User: The target is a DUF2188 domain-containing protein from Enterobacterales.

Target sequence: MVQYNDGKTVSIQSDGWYGLDSLQKTADAACKQYGKSKATYTHSANANPHLPTGTGVQNTMWECE

Starting antibody Fv: VH: EVQLVESGGGVVQPGGSLRLSCAASGFTFSLSGMHWVRQAPGKGLEWVSVIMSNGSTKYYADSVKGRFSISRDDSKNSLYLQMNSLRTEDTALYYCAKGVEARYGDIYFHLSAMDVWGQGTTVTVSS VL: QSVLTQPPSASGTPGQRVTISCSGSSSNIGDHEVNWYQQLPGTAPKLLIYSNNNRPSGVPDRFSGSKSGTSASLAISGLQSEDEADYYCAALDNSSTLVFGGGTKLTVL

Here is the predicted structure of the unmutated complex.
Amino acid sequence: MVQYNDGKTVSIQSDGWYGLDSLQKTADAACKQYGKSKATYTHSANANPHLPTGTGVQNTMWECE
Amino acid sequence: EVQLVESGGGVVQPGGSLRLSCAASGFTFSLSGMHWVRQAPGKGLEWVSVIMSNGSTKYYADSVKGRFSISRDDSKNSLYLQMNSLRTEDTALYYCAKGVEARYGDIYFHLSAMDVWGQGTTVTVSS
Amino acid sequence: QSVLTQPPSASGTPGQRVTISCSGSSSNIGDHEVNWYQQLPGTAPKLLIYSNNNRPSGVPDRFSGSKSGTSASLAISGLQSEDEADYYCAALDNSSTLVFGGGTKLTVL
């Protein structure tokens, strides 16, 4: 689910079931709300920073082009 | 060594119930998503269900929704499948499978891939 | 009625390159990653390829995967007799479920 969108940076939370291909369409759609055409994945971080890295819900970060 | 051992299969009449168990060892069970996959005799693989490491996020194949319930007990390193209202088409070998753990650079996003499988437990639904 | 379509069989001779296709739709392969499994006779499946084209540790590099549009392909180069098995593709779909192909029986002549 999209957590942040300012038309430059998009953040999408994932429970790990969906991979980056799965999230690409959602990220592109978020960028299109601001007149951009495509999102590029940059990195991920735990939504809960107290869990071991790569466990739990992840925030995926994307840049709009 | 990662190991998954299924149990609880048997013969049951249509409309009956069974509870399958899967005992896990050799990895941090509480951090892994866990799956059930079945294979009818002479047929291909059919995914049944997943439970995420949080123990509350669950997905089911349409063929079993409302009839099957997946659960886990992290203190016992165990995965369960409660099967109710069984039908003859549920006859299959039921595998327990571990989702791929996050690894450096490939993070978390591989839970739909199943890297370790048990040997399976047989469920037969017949009159 | 598998959601993902694979040829029911494939064959090759030792040393050859064989490909196995997996055809889906925009709601599965088009939107989601593809995994591949090998099932040797009488055994549980083994993960062969994940996230379209990645090999788990211990899988030889003669196995490779690719995805284009709504289709995926598994390639096996340098075919060996121990590659005789059933092969399954798998992907998520937009309904939050996982779907398998019908499987391809590979015979090594």

Advisor: All structures and binding changes here are computed predictions, unconfirmed by measurement.

User: Numbering each chain sequentially, with H: for heavy, L: for light and target residues unprefixed, what do H:Y59R and L:D31A do?

Advisor: They are predicted to weaken binding greatly. Originally, H:Y59 hydrogen-bonds to D15 and lies against W17, while L:D31 forms a salt bridge with K25. The mutant cannot be placed reliably, so losing these contacts is only a plausible explanation.

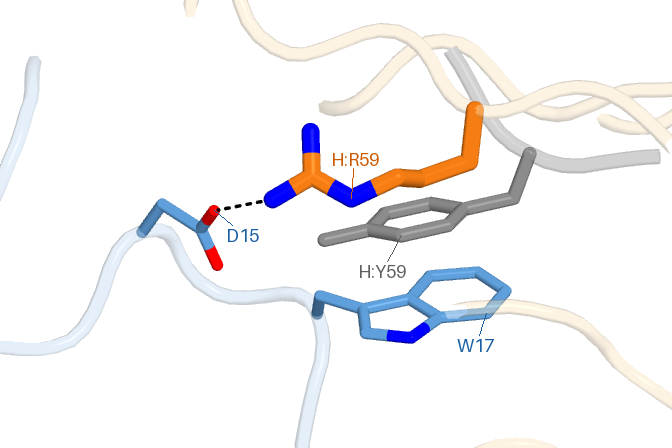
H:Y59R beside D15 and W17, with the old side chain gray, the new one orange and target residues blue. Throughout, dashed lines are the polar contacts of just the one model drawn; the text follows the consensus of the predictions, so the two can differ.

User: What about H:L31Y?

Advisor: This swap is predicted to be helpful and gives the current lead. In CDR-H1, leucine contacts only T55, whereas tyrosine also reaches L51 and P52. Its broad ring probably covers more nonpolar surface.

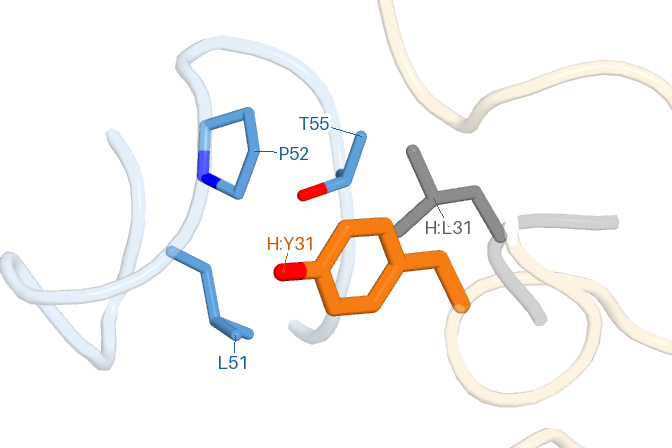
H:L31Y with L51, P52 and T55.

User: And H:R103P with L:E33F?

Advisor: The mutant scores far below the current lead. H:R103 only grazes the target, but L:E33 hydrogen-bonds to S22 and the backbone of L20 and D21. Phenylalanine cannot make those bonds to the helix, and proline may distort CDR-H3, though no dependable structure supports either explanation.

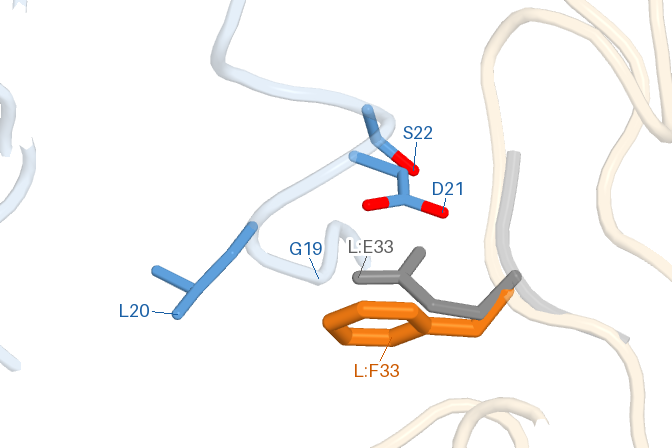
L:E33F overlaid on the earlier pose, with G19, L20, D21 and S22.

User: How do H:E101R, H:R103I and H:H110S fare?

Advisor: Together they are predicted to strengthen binding, and all carry forward. H:R101 hydrogen-bonds to the T53 backbone, and H:I103 nestles against S44, T53, G54 and Q58, where their predecessors made only glancing contact. H:S110 trades histidine's packing against Y18 and G19 for a hydrogen bond to the W17 backbone. CDR-H3 seems to fit more closely, though no single swap can be credited.

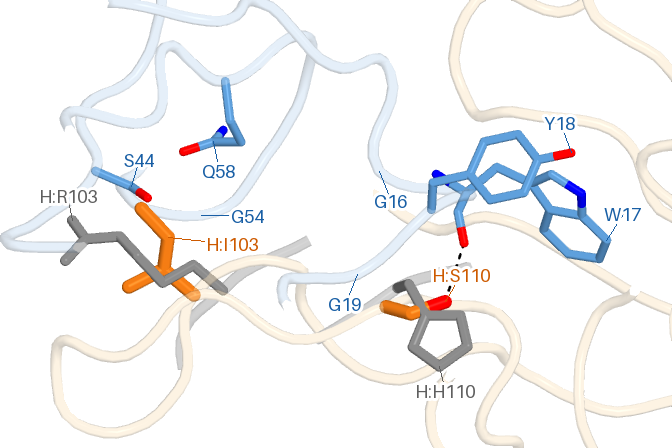
H:R103I and H:H110S with W17, Y18, G19, S44, G54 and Q58.

User: What does H:F109I do?

Advisor: It is predicted to be harmless, leaving the current lead unchanged. Both side chains merely brush G16, so the ring appears dispensable in this version of CDR-H3.

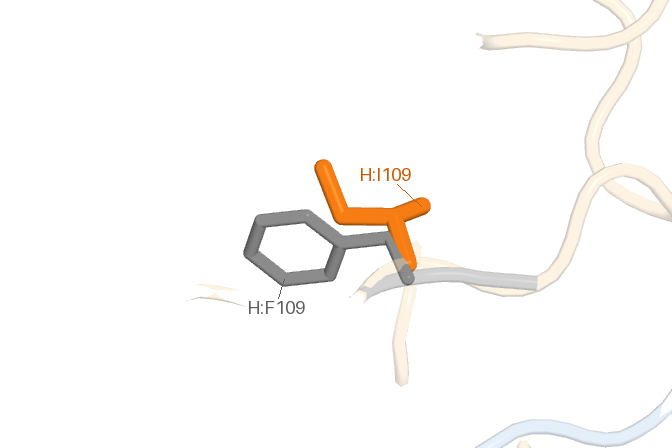
Close-up of H:F109I.

User: And H:T57L, H:I107T and H:S112Q?

Advisor: This mutant scores about level with the current lead and is not kept. H:L57 rests more fully against D15, H:T107 loses a faint contact with Y41, and H:Q112 meets W17 as serine did. Small gains and losses may cancel.

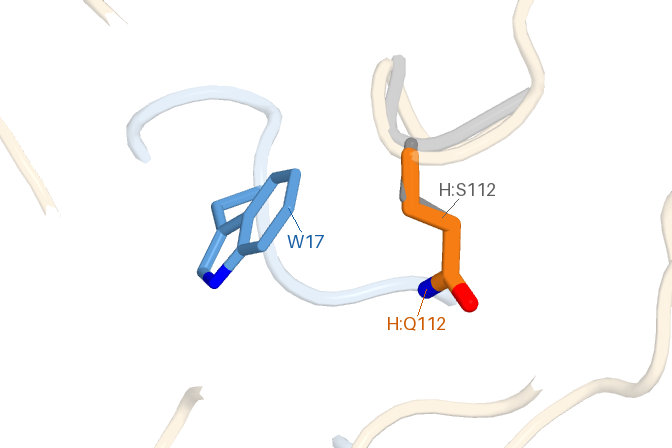
H:S112Q beside W17.

User: What happens with L:D31N and L:H32I?

Advisor: The pair is predicted to be very harmful. Asparagine keeps the backbone bond to S22 but replaces the K25 salt bridge with a hydrogen bond. Isoleucine loses histidine's packing against Y18 and S22 and its hydrogen bond to S22, and L:E33 also loses its S22 bond. This helix seems to prefer charged and polar partners in CDR-L1.

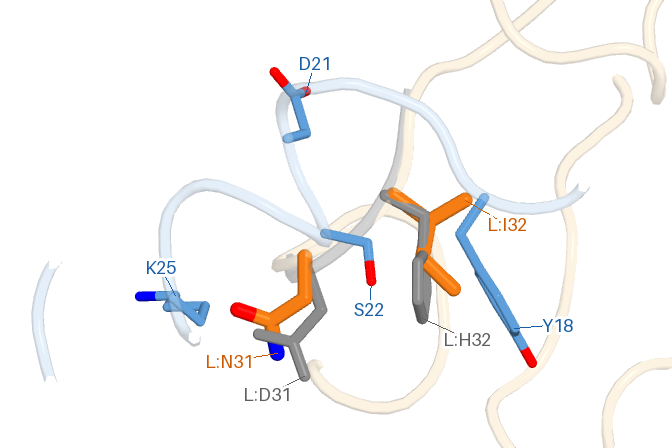
L:D31N and L:H32I with Y18, D21, S22 and K25.

User: How about H:G33A with H:G99A?

Advisor: The mutant scores above the current lead and replaces it. Neither position steadily touches the target before or after, so contacts do not explain the gain. Alanine, being less flexible than glycine, may steady the loops.

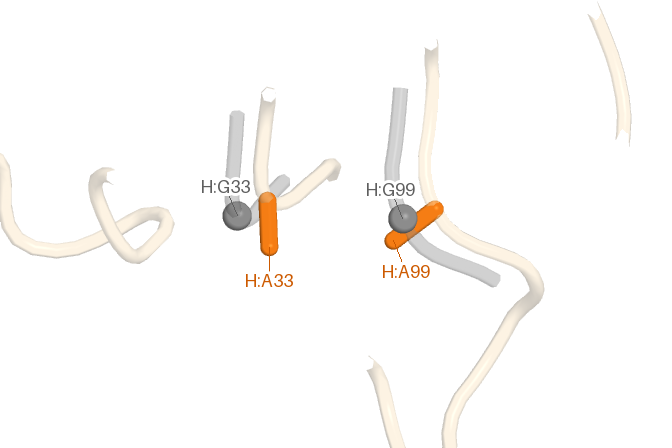
Close-up of H:G33A and H:G99A.

User: And H:S112R with L:L92N?

Advisor: Binding is predicted to weaken sharply. Both original residues lie against W17, and L:L92 also meets Y18. The mutant's placement is uncertain, but arginine may crowd the tryptophan while asparagine removes a nonpolar surface for the rings.

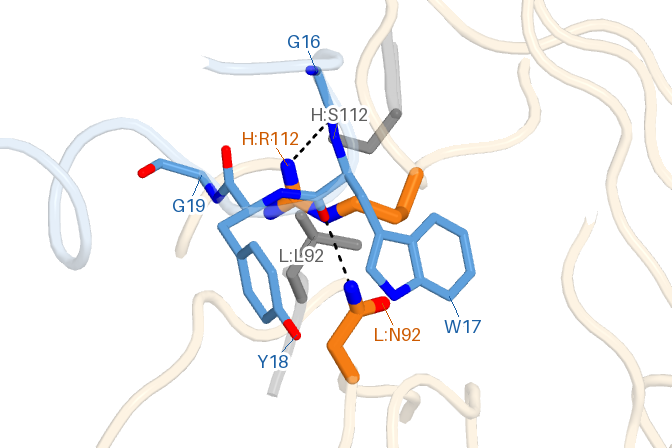
H:S112R and L:L92N with G16, W17, Y18 and G19.

User: What of H:Y59L, L:D31Y and L:L92M?

Advisor: They score far below the current lead. H:L59 still touches W17 but cannot hydrogen-bond to D15, and L:Y31 lies against K25 without a salt bridge. L:M92 retains contact with W17 and Y18. Packing apparently cannot replace the polar bonds, although H:Y108 also loses packing against G16 and Y18.

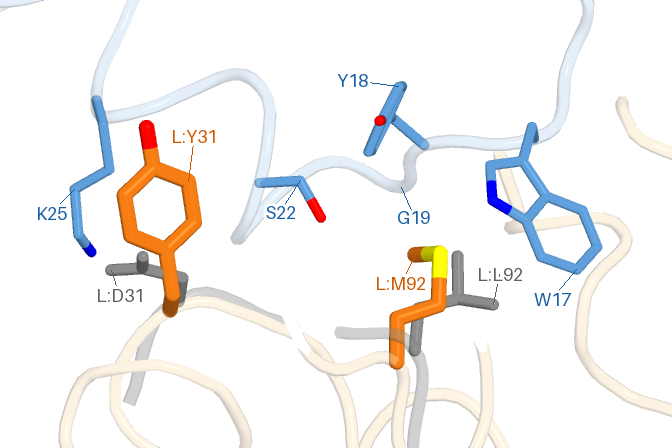
L:D31Y and L:L92M with W17, Y18, S22 and K25.

User: What do H:R101Y, H:A102Y and L:N94Y do?

Advisor: These swaps are predicted to be strongly harmful. H:Y102 reaches beyond G54 to G16 and Q58, but H:Y101 loses the T53 bond and L:Y94 loses a slight touch on Y18. Contacts from H:I103 to T53, H:S112 to W17 and L:H32 to Y18 also disappear, suggesting that the added bulk displaces neighbors.

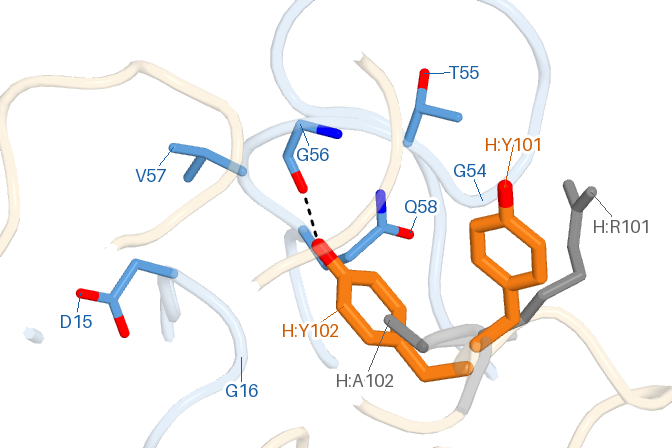
H:A102Y and H:R101Y with G16, G54, T55 and Q58.

User: And L:N94D?

Advisor: It is predicted to be harmless, and the current lead stands. A faint contact with Y18 becomes a hydrogen bond through the binder's backbone, with no evident benefit.

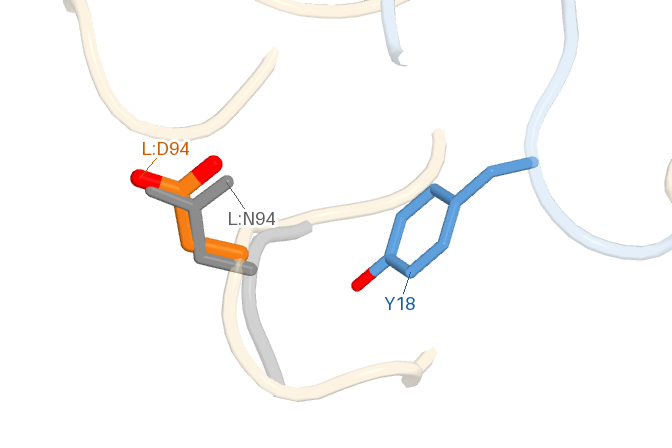
L:N94D beside Y18.

User: How do H:R101E and L:T97N fare?

Advisor: They are predicted to strengthen binding, and both join the current lead. Restoring glutamate gives up the T53 bond, and L:N97 loses threonine's light touch on W17. Elsewhere, H:D106 gains a backbone-to-backbone bond with S44, while H:I103 gains packing against S44 and H:Y108 against S14. The benefit may be indirect, with CDR-H3 settling against the target's strands.

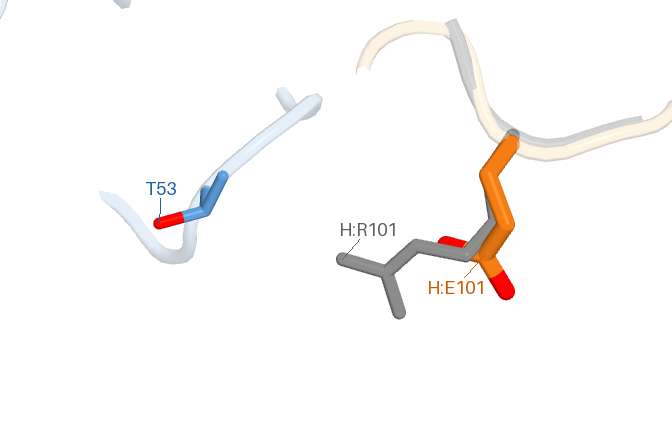
H:R101E with T53.

User: What about H:Y108F, H:S112G and L:L92W?

Advisor: The mutant scores far below the current lead. H:Y108 spans S14, G16, Y18, G19, L20, Q58 and T60, and phenylalanine lacks the hydroxyl that bonds to S14 and the Y18 backbone. Beside W17, glycine removes a side chain and tryptophan adds bulk. Without a trustworthy pose, the cause remains open.

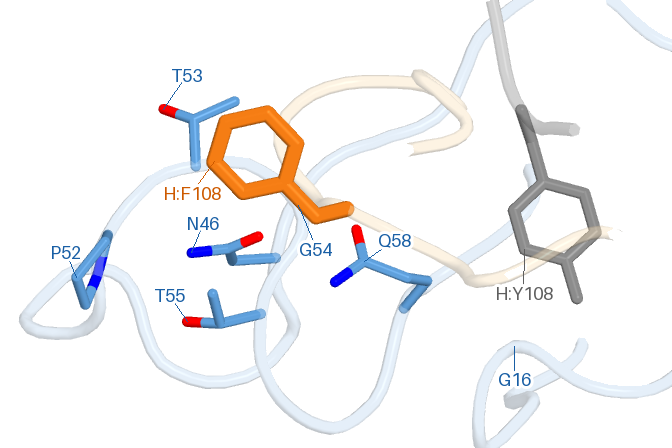
H:Y108F overlaid on the earlier pose, with G16, N46, P52 to T55 and Q58.

User: And H:I103F with H:S112H?

Advisor: This pair is predicted to weaken binding substantially. H:F103 keeps S44, T53 and G54 but loses Q58, while H:H112 still meets W17. The bond from H:D106 to S44 and the packing of H:Y108 against S14 vanish, so the larger side chains may shift CDR-H3.

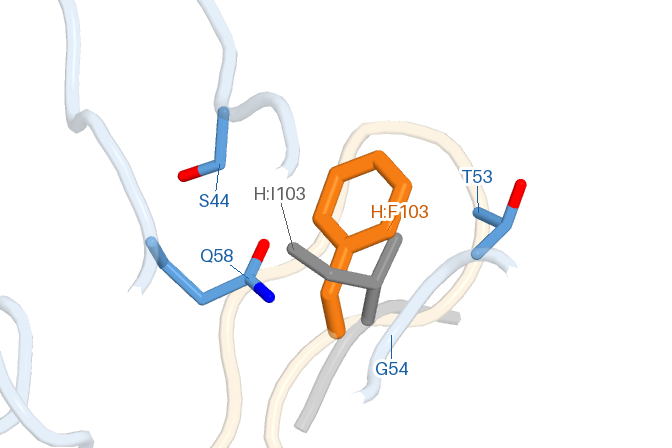
H:I103F with S44, T53, G54 and Q58.

User: Which design is best overall?

Advisor: The current lead, which scores far above the start and has a confidently predicted interface. It carries H:L31Y, H:G33A, H:G99A, H:R103I, H:H110S and L:T97N.

Its sequence: VH: EVQLVESGGGVVQPGGSLRLSCAASGFTFSYSAMHWVRQAPGKGLEWVSVIMSNGSTKYYADSVKGRFSISRDDSKNSLYLQMNSLRTEDTALYYCAKAVEAIYGDIYFSLSAMDVWGQGTTVTVSS VL: QSVLTQPPSASGTPGQRVTISCSGSSSNIGDHEVNWYQQLPGTAPKLLIYSNNNRPSGVPDRFSGSKSGTSASLAISGLQSEDEADYYCAALDNSSNLVFGGGTKLTVL

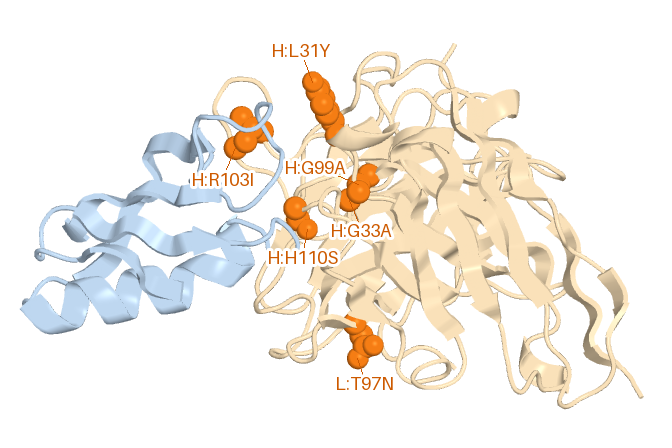
The final complex, with the target pale blue, the binder pale orange and side chains that differ from the start as orange spheres.

User: What does this target want from a binder?

Advisor: The predictions favor a largely aromatic and nonpolar pocket around W17, built from H:H35, H:W47, H:V50, H:M52, H:Y59, L:L92 and L:L98, with H:Y59 also bonding to D15. H:S112 suits this pocket, and glutamine appears tolerated there.

At the helix, they favor polar partners: acidic L:D31 for K25, L:H32 and L:E33 for S22, and L:N52 and basic L:K67 for D21. Across the strands and loops, they favor a hydroxyl-bearing ring at H:Y108, a branched nonpolar side chain at H:I103, a small polar one at H:S110 and an aromatic one at H:Y31.

They argue against removing the polar bonds to D15, S22 and K25, or crowding W17 and CDR-H3, though these warnings all rest on combined swaps.